# Minibinder variants against a Planctomycetaceae PSP1 C-terminal domain-containing protein

Target sequence: MIDEVREPVLSQEYLVRFGRQSETVRCFGTEDAIPQRGDQVIVQTDRGERLATIMQKLPQPIFEESEANPQAILIRTASAEDMQREQELRQKADQEFGIWQERIDEWQVAVELVDLEWTHDGVRLLLYVLNDRGPECTKLALMTAAKGLGVVEVVPLSSNGIAAEKKSGGGCGSGGCGH

Starting binder sequence: SEAEAKLLAAKESLILVYETIMKKLKILREDDPYRRMGKEIQGFMDLIEPEVKKALASDDRKHVLEAIEYVKRMYREARDRKGKFDAAMAAANQ

Folding the sequences together gives this model.
């Protein structure tokens, strides 16, 4: 019988940018925070928590029939502890890059590791790869699972940078469309 | 031949890495809140381009593979340097 979401009213949307791929997505606001351009915030995404920057407040869209729901939800303004945590996670990812490069080489997976990062919650590791064949991304994912290396997601990139398909299941394209 | 096919495949990979990394560097260059790192990022881009051109003109597959790793390393160094600078500037302005 209930046809409504039990979330707070999310009338204000933002354009936010996060991560080492500078993903730019629409983000639902929250009643508890009204951030300004340039503020750093914690947002929830389908891959986990991310430290993001508010790029702008969004007016009500004129044409939204082709737009999916925003891909992010504002949780809170980033605290000093959040900023330090993110820096530590970035340092950890940088220390791990060589290790992952060696694994990919040893496993004979034909992908090109470009970068990696931890989500802000420290739960998910994203491996950004260039892959000219889908099976190699699947092979990498299977090898990481077989070795019990935690929650690792292989994220293929392309020179076009724009995914028309759903992330983990779909969604609106990132700010890559809006260069 | 097999060798020629492997060389062509490596060059296609180099082009893809180069295009992707240059797009990422352009974003870093333009995101310059303290008006200093843009020149630093341009410097990295200026170093990358001629090395990629040399590798694409090469008949040596090893040279092409080394250029791929060079471009990736230069990107990570640029990203790291900018991130440290921006973080230090943000802390100083608190």

The site on the target, a PSP1 C-terminal domain-containing protein, combines nonpolar side chains (F97, V114, L130, L157), acidic ones (D94, E112, D115) and basic ones (R17, R20). The 94-residue binder meets it mainly through two helices. Helix 1 lies over target L130, while helix 3 runs past F97 and the acidic residues. All structures and effects on binding described here are computed, not measured.

Each candidate is made from the working design, the best so far, and compared with it.

## R76L

Does predicted binding to the target get worse or better with R76L? Much worse, most likely.

Binder R76, on helix 3, rests against target F97. Leucine could in principle suit an aromatic neighbor, but it is shorter and uncharged, and the candidate has no reliably modelled binding arrangement. Arginine's reach or charge may matter here.

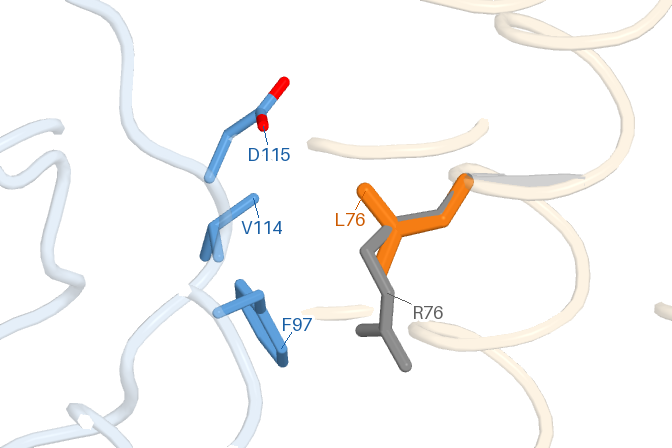
R76L laid onto the earlier pose, with the old side chain gray, the new one orange, and target F97, V114 and D115 blue. Throughout, dashed lines are the polar contacts of just the one model drawn; the description keeps to bonds found in a majority of the models.

## L16F

Could L16F cost the binder some of its grip on the target? Yes, the predicted grip loosens sharply.

Binder L16, on helix 1, only grazes target L130. With phenylalanine, the binder cannot be placed with confidence. The larger ring may crowd its surroundings, though the faint original contact does not explain so large a loss.

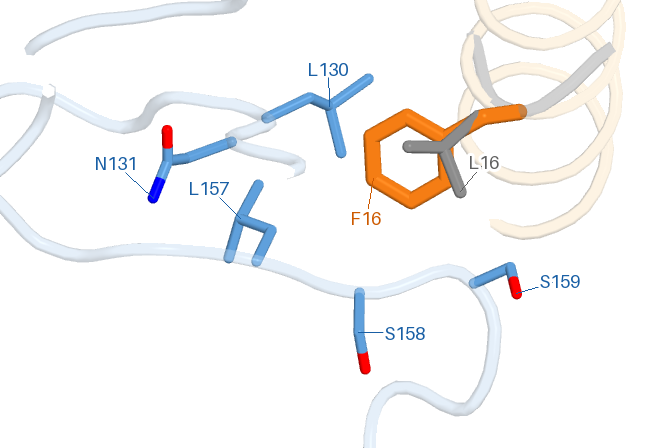
L16F laid onto the earlier pose, near target L130, N131 and L157.

## K72N

Which better describes the K72N candidate: a stronger binder than the working design, or a weaker one? A far weaker one, by prediction.

On helix 3, binder K72 lies against target E112, forms a salt bridge with it and hydrogen-bonds to the backbone of target L113. No dependable complex emerges with asparagine, which lacks the charge and is probably too short to make the same links.

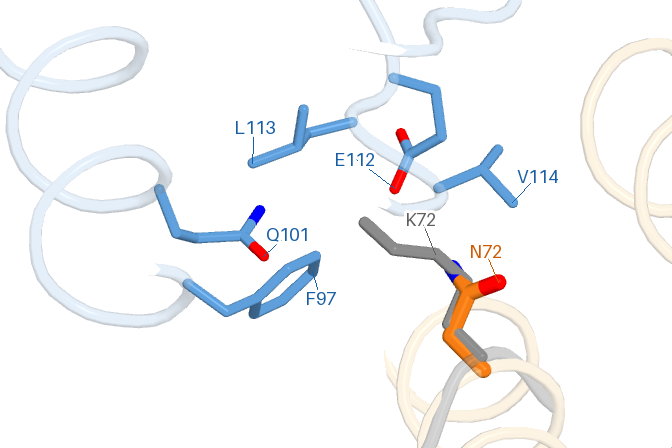
K72N laid onto the earlier pose, near target Q101, E112 and L113.

## E69K and R76T

Do E69K and R76T make the binder–target association less stable? Yes, the modelled association becomes much less stable.

Both sit on helix 3, where binder E69 is close to the likewise negative target E112 and binder R76 touches target F97. Lysine could relieve the repulsion, while threonine gives up arginine's length and charge. The candidate's placement is uncertain, and the two effects cannot be separated.

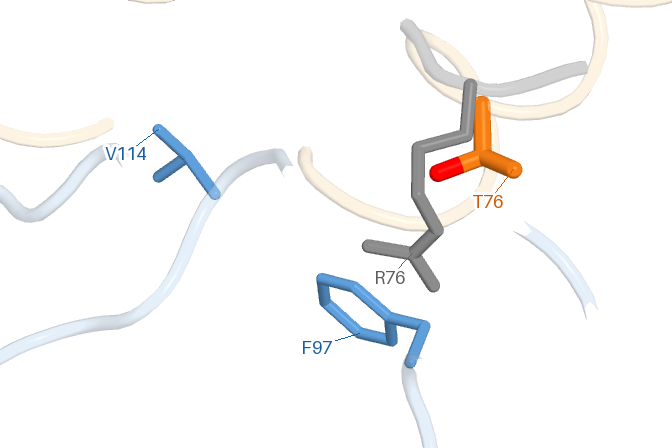
R76T with target F97 and V114.

## T20F and K72M

If T20F and K72M went into the binder, would the complex be more or less stable? Far less stable, according to the prediction.

Binder T20, on helix 1, sits against target L130, and phenylalanine adds considerable bulk there. Methionine keeps much of binder K72's length but cannot form its salt bridge to target E112. No trustworthy pose results, and either mutation could be responsible.

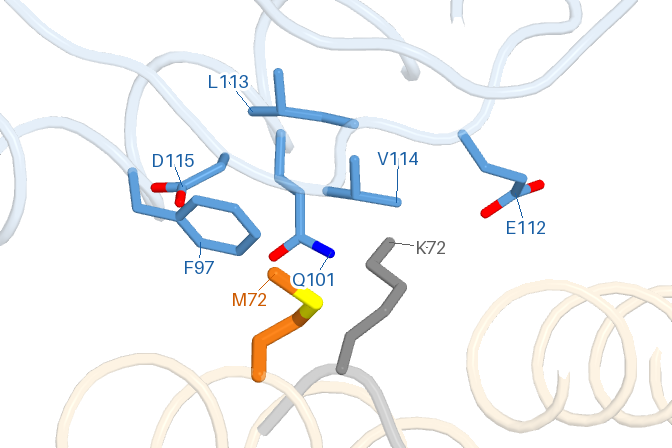
K72M with target F97, E112 and L113.

## I21T

Does I21T weaken or strengthen the binder's association with the target? It is predicted to weaken it greatly.

Binder I21, on helix 1, makes only glancing contact with target V114, yet the threonine candidate has no well-defined position on the target. That contact does not account for the result. A smaller, polar side chain might disturb the binder's own packing.

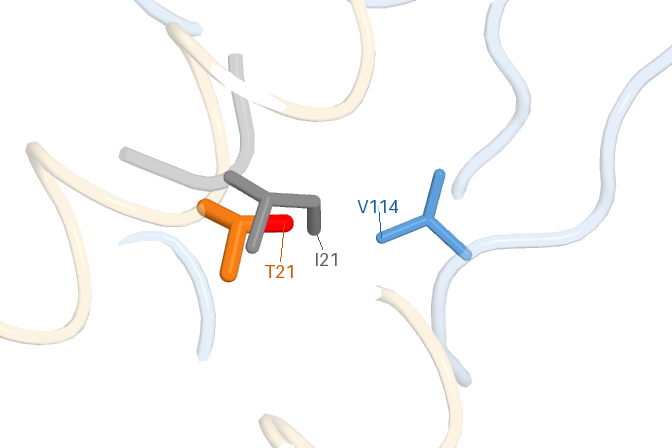
I21T with target V114.

## R79W

Does predicted binding get worse or better with R79W? Worse, most likely.

Binder R79, on helix 3, forms salt bridges with target D94 and D115 while pressing against the similarly charged target R20. Tryptophan removes that repulsion along with the bridges, and merely brushes target R20 and S22. The binder shifts, and its K24 loses hydrogen bonds to target Q21 and the R20 backbone. Binder D80 does escape the like charge of target D94, but the bulky ring seems to return too little.

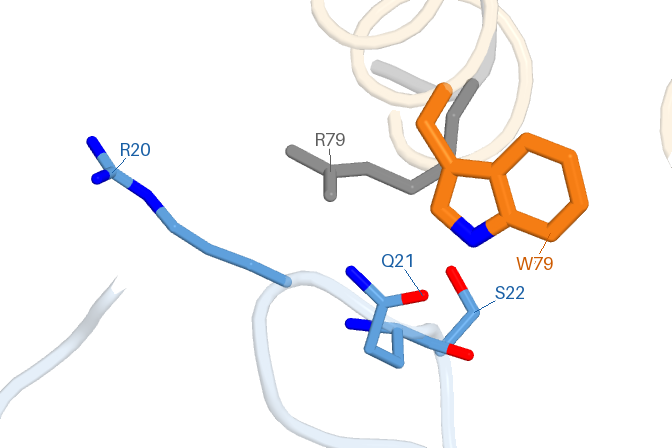
R79W, with the old binder laid onto the new pose, near target R20, Q21 and S22.

## K24M and K72Y

Could K24M with K72Y cost the binder some of its grip? Yes, the computed grip loosens severely.

Binder K24, on helix 1, hydrogen-bonds to target Q21 and the R20 backbone, while binder K72 engages target E112 and L113. The mutations remove both charged amino groups, and no convincing bound structure appears. K72N makes position 72 a plausible culprit, but K24M is not tested alone. The starting sequence remains the working design.

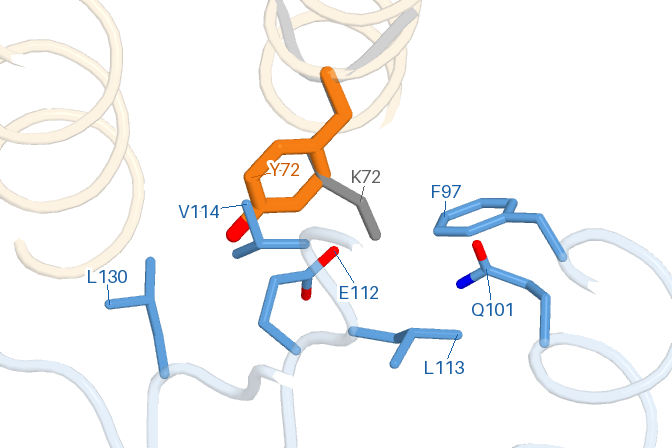
K72Y laid onto the earlier pose, near target E112, L113 and L130.

## K24L and R79L

Is the candidate with K24L and R79L a stronger binder than the working design, or a weaker one? It is predicted to be far stronger, and both mutations are carried forward.

Binder L24 gives up lysine's hydrogen bonds and lightly touches target Q21, L157 and G161. Binder L79 loses the salt bridges to target D94 and D115 but still lies against target R20, now without a competing positive charge.

The binder also repositions. Its R76 gains a hydrogen bond to the target V114 backbone and contact with D115, its Y75 trades a hydrogen bond to the target R20 backbone for one to Q21, and its K72 keeps the salt bridge to target E112 but loses the close packing. Relief of repulsion and better seating of helix 3 may explain the gain, though neither mutation can be credited alone.

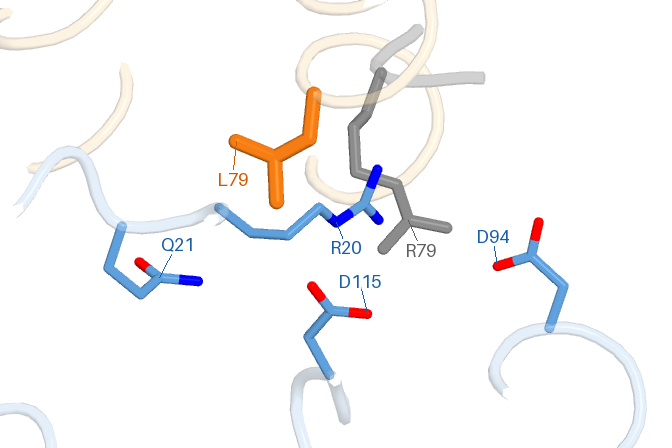
R79L with target R20, Q21, D94 and D115.

## K72H

Does K72H make the association less stable? Yes, it is expected to become far less stable.

In the new working design, binder K72 pairs with target E112, touches target L113 and hydrogen-bonds to its backbone. Histidine leaves the binding arrangement unresolved. Being shorter and mostly uncharged at neutral pH, it probably cannot sustain those interactions.

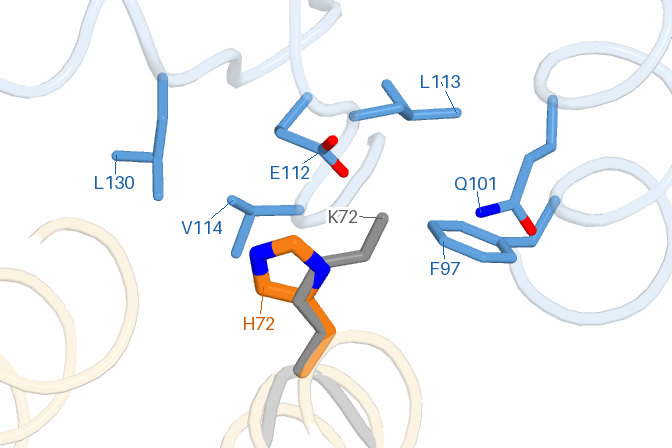
K72H laid onto the earlier pose, near target E112, L113 and V114.

## K23G

If K23G went into the binder, would the complex be more or less stable? More stable, by prediction, so K23G joins K24L and R79L in the working design.

Binder K23, on helix 1, lies at this stage against target loop residues N160 and G161. Glycine only skims target S159, but neighboring binder L24 now settles against target L157. Although glycine usually destabilizes helices, removing the long side chain may let these nonpolar surfaces come closer.

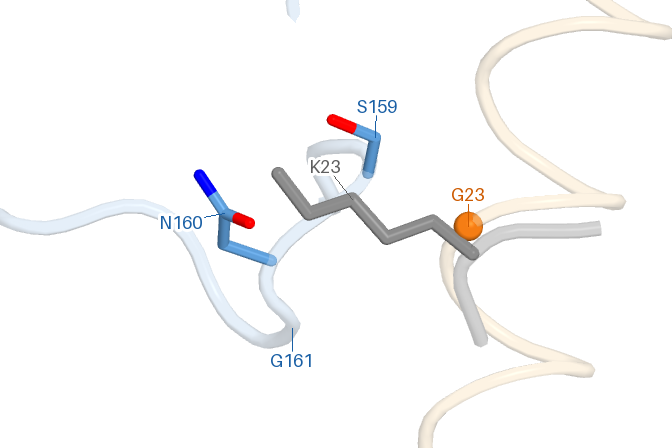
K23G with target S159, N160 and G161.

## R76E

Does R76E weaken or strengthen the association with the target? It weakens the predicted association drastically.

Binder R76 now nestles against target F97, V114 and D115 and hydrogen-bonds to the V114 backbone. The glutamate candidate yields no credible pose. Its carboxylate cannot donate a hydrogen bond and would probably be repelled by target D115.

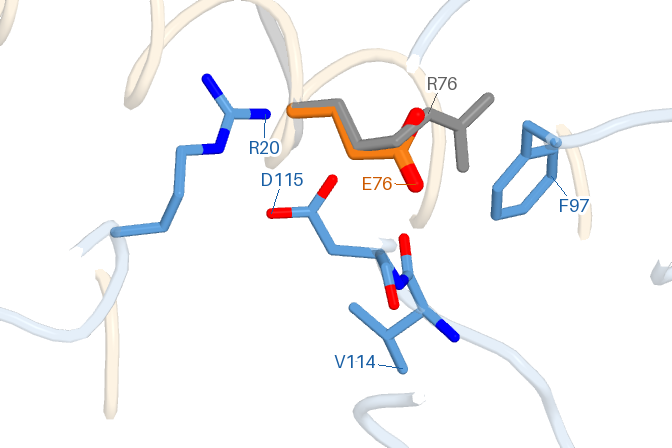
R76E laid onto the earlier pose, near target F97, V114 and D115.

## R76F

Does modelled binding get worse or better with R76F? Much worse, most likely.

Phenylalanine keeps the contact with target F97 but loses those with V114 and D115, including the backbone hydrogen bond. Binder K72 and E69 also lose their hydrogen bonds to target L113 and Q101, respectively, and binder V17 parts from target E112. Binder loop residue D31 gains contacts with target R17 and S22, but these and the aromatic pairing apparently cannot replace the polar network.

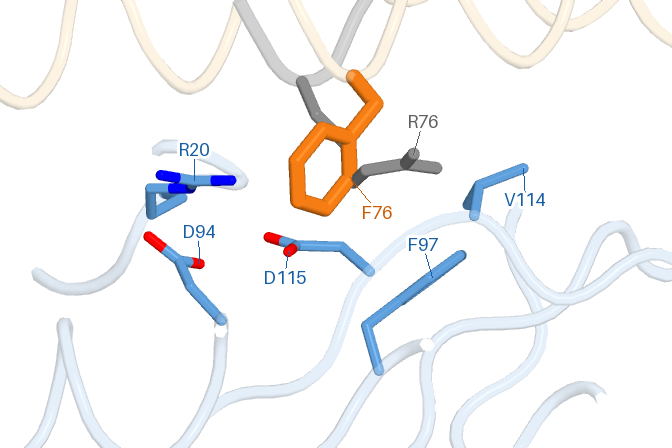
R76F with target F97, V114 and D115.

## R76Q

Could R76Q cost the binder some of its grip? Yes, the grip is predicted to loosen greatly.

Glutamine preserves the hydrogen bond to the target V114 backbone but not arginine's packing against F97, V114 and D115. Target R20 also loses its contact with binder L79 and its salt bridge with binder D80. Binder D86 gains a bridge to target R17, although the positive binder K82 comes near that arginine too. The hydrogen bond alone seems insufficient at position 76.

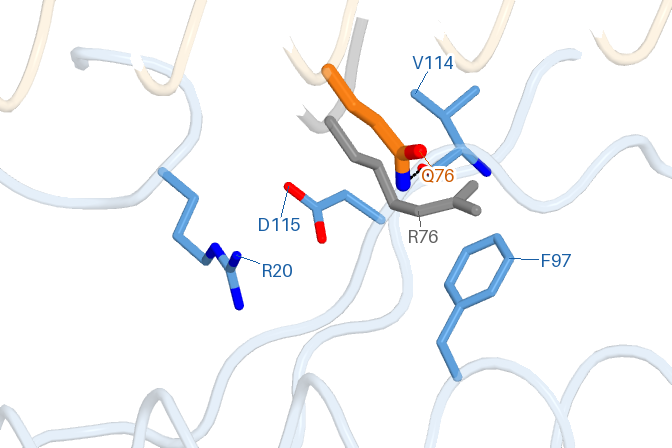
R76Q with target R20, F97, V114 and D115.

## I21L and R76P

Which better describes the candidate with I21L and R76P: a stronger binder or a weaker one? A much weaker one, as computed.

Binder position 21 exchanges a faint touch on target V114 for firmer contact with L130. Binder P76 scarcely reaches target V114 and D115, and binder L79 and D80 both let go of target R20. Proline lacks arginine's hydrogen-bond donors and tends to disrupt helices, making it the likelier cause, but the effect of I21L alone is unknown.

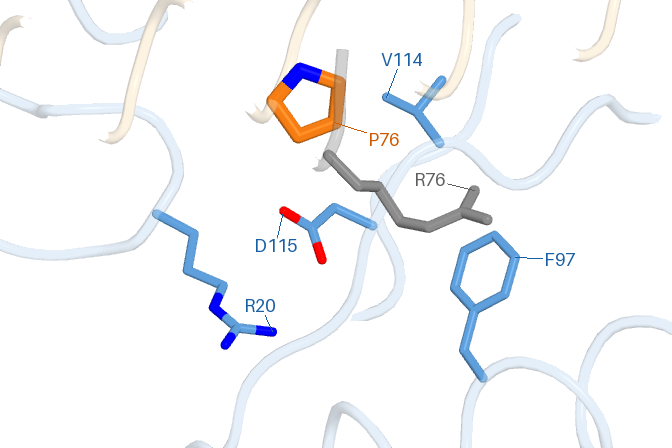
R76P with target R20, F97, V114 and D115.

## K72R

Does K72R make the binder–target association less stable? Yes, predicted stability falls steeply.

Arginine retains lysine's salt bridge to target E112 and hydrogen bond to the L113 backbone, and adds packing against E112 and a hydrogen bond to target Q101. However, binder E69 loses its own bond to Q101, while binder R76 leaves target D115, pairs with D94 and approaches the positive R20. The larger charged group may unsettle its neighbors, although the contacts do not fully explain the size of the loss.

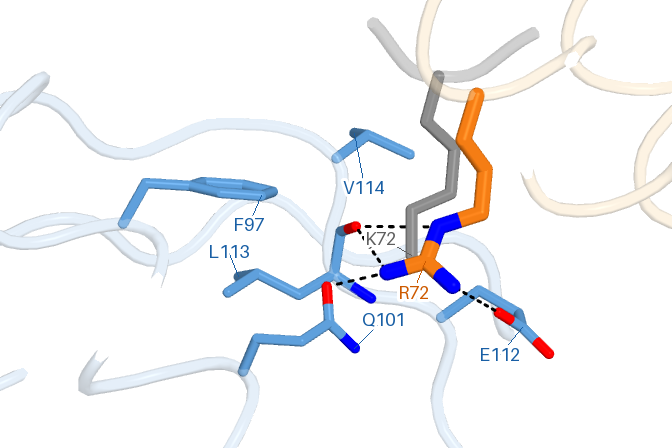
K72R with target Q101, E112 and L113.

## The resulting design

The best design overall carries K23G, K24L and R79L. It is predicted to bind far better than the start, with a confidently modelled interface.

Final binder sequence: SEAEAKLLAAKESLILVYETIMGLLKILREDDPYRRMGKEIQGFMDLIEPEVKKALASDDRKHVLEAIEYVKRMYREALDRKGKFDAAMAAANQ

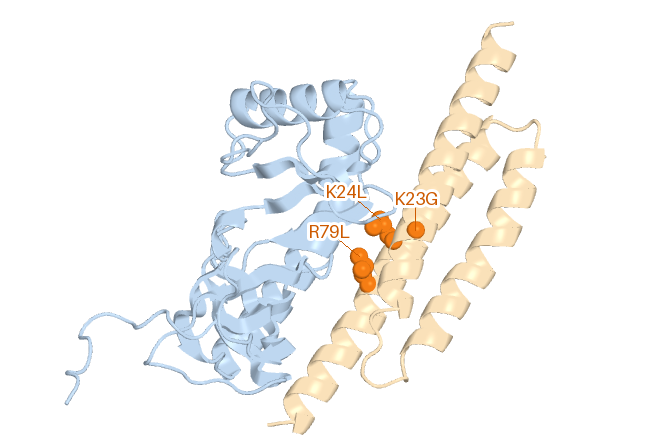
The whole final complex, with the target pale blue, the binder pale orange and the side chains that differ from the start as orange spheres.

## What this target wants from a binder

On binder helix 3, the predictions favor lysine at 72, reaching target E112 and the L113 backbone, and arginine at 76, combining contact with target F97, V114 and D115 with a backbone hydrogen bond. Every candidate that replaces either fares far worse, even with the conservative K72R. Binder Y75 supports them by meeting target Q21 and V114, and binder D80 pairs with target R20, though neither position is varied.

Elsewhere, the predictions favor shedding positive charge. Leucines at binder 24 and 79, introduced together, lie against target L157 and R20, and glycine at 23 appears to leave room beside the target's S159–G161 loop. On helix 1, binder V17 and T20 cover target L130, and binder L16 meets target D132.

The predictions argue against phenylalanine at binder 16, threonine at 21 and tryptophan at 79. They also argue against substitutes at 72 and 76 that reproduce only part of the original side chain's shape, charge and hydrogen bonding.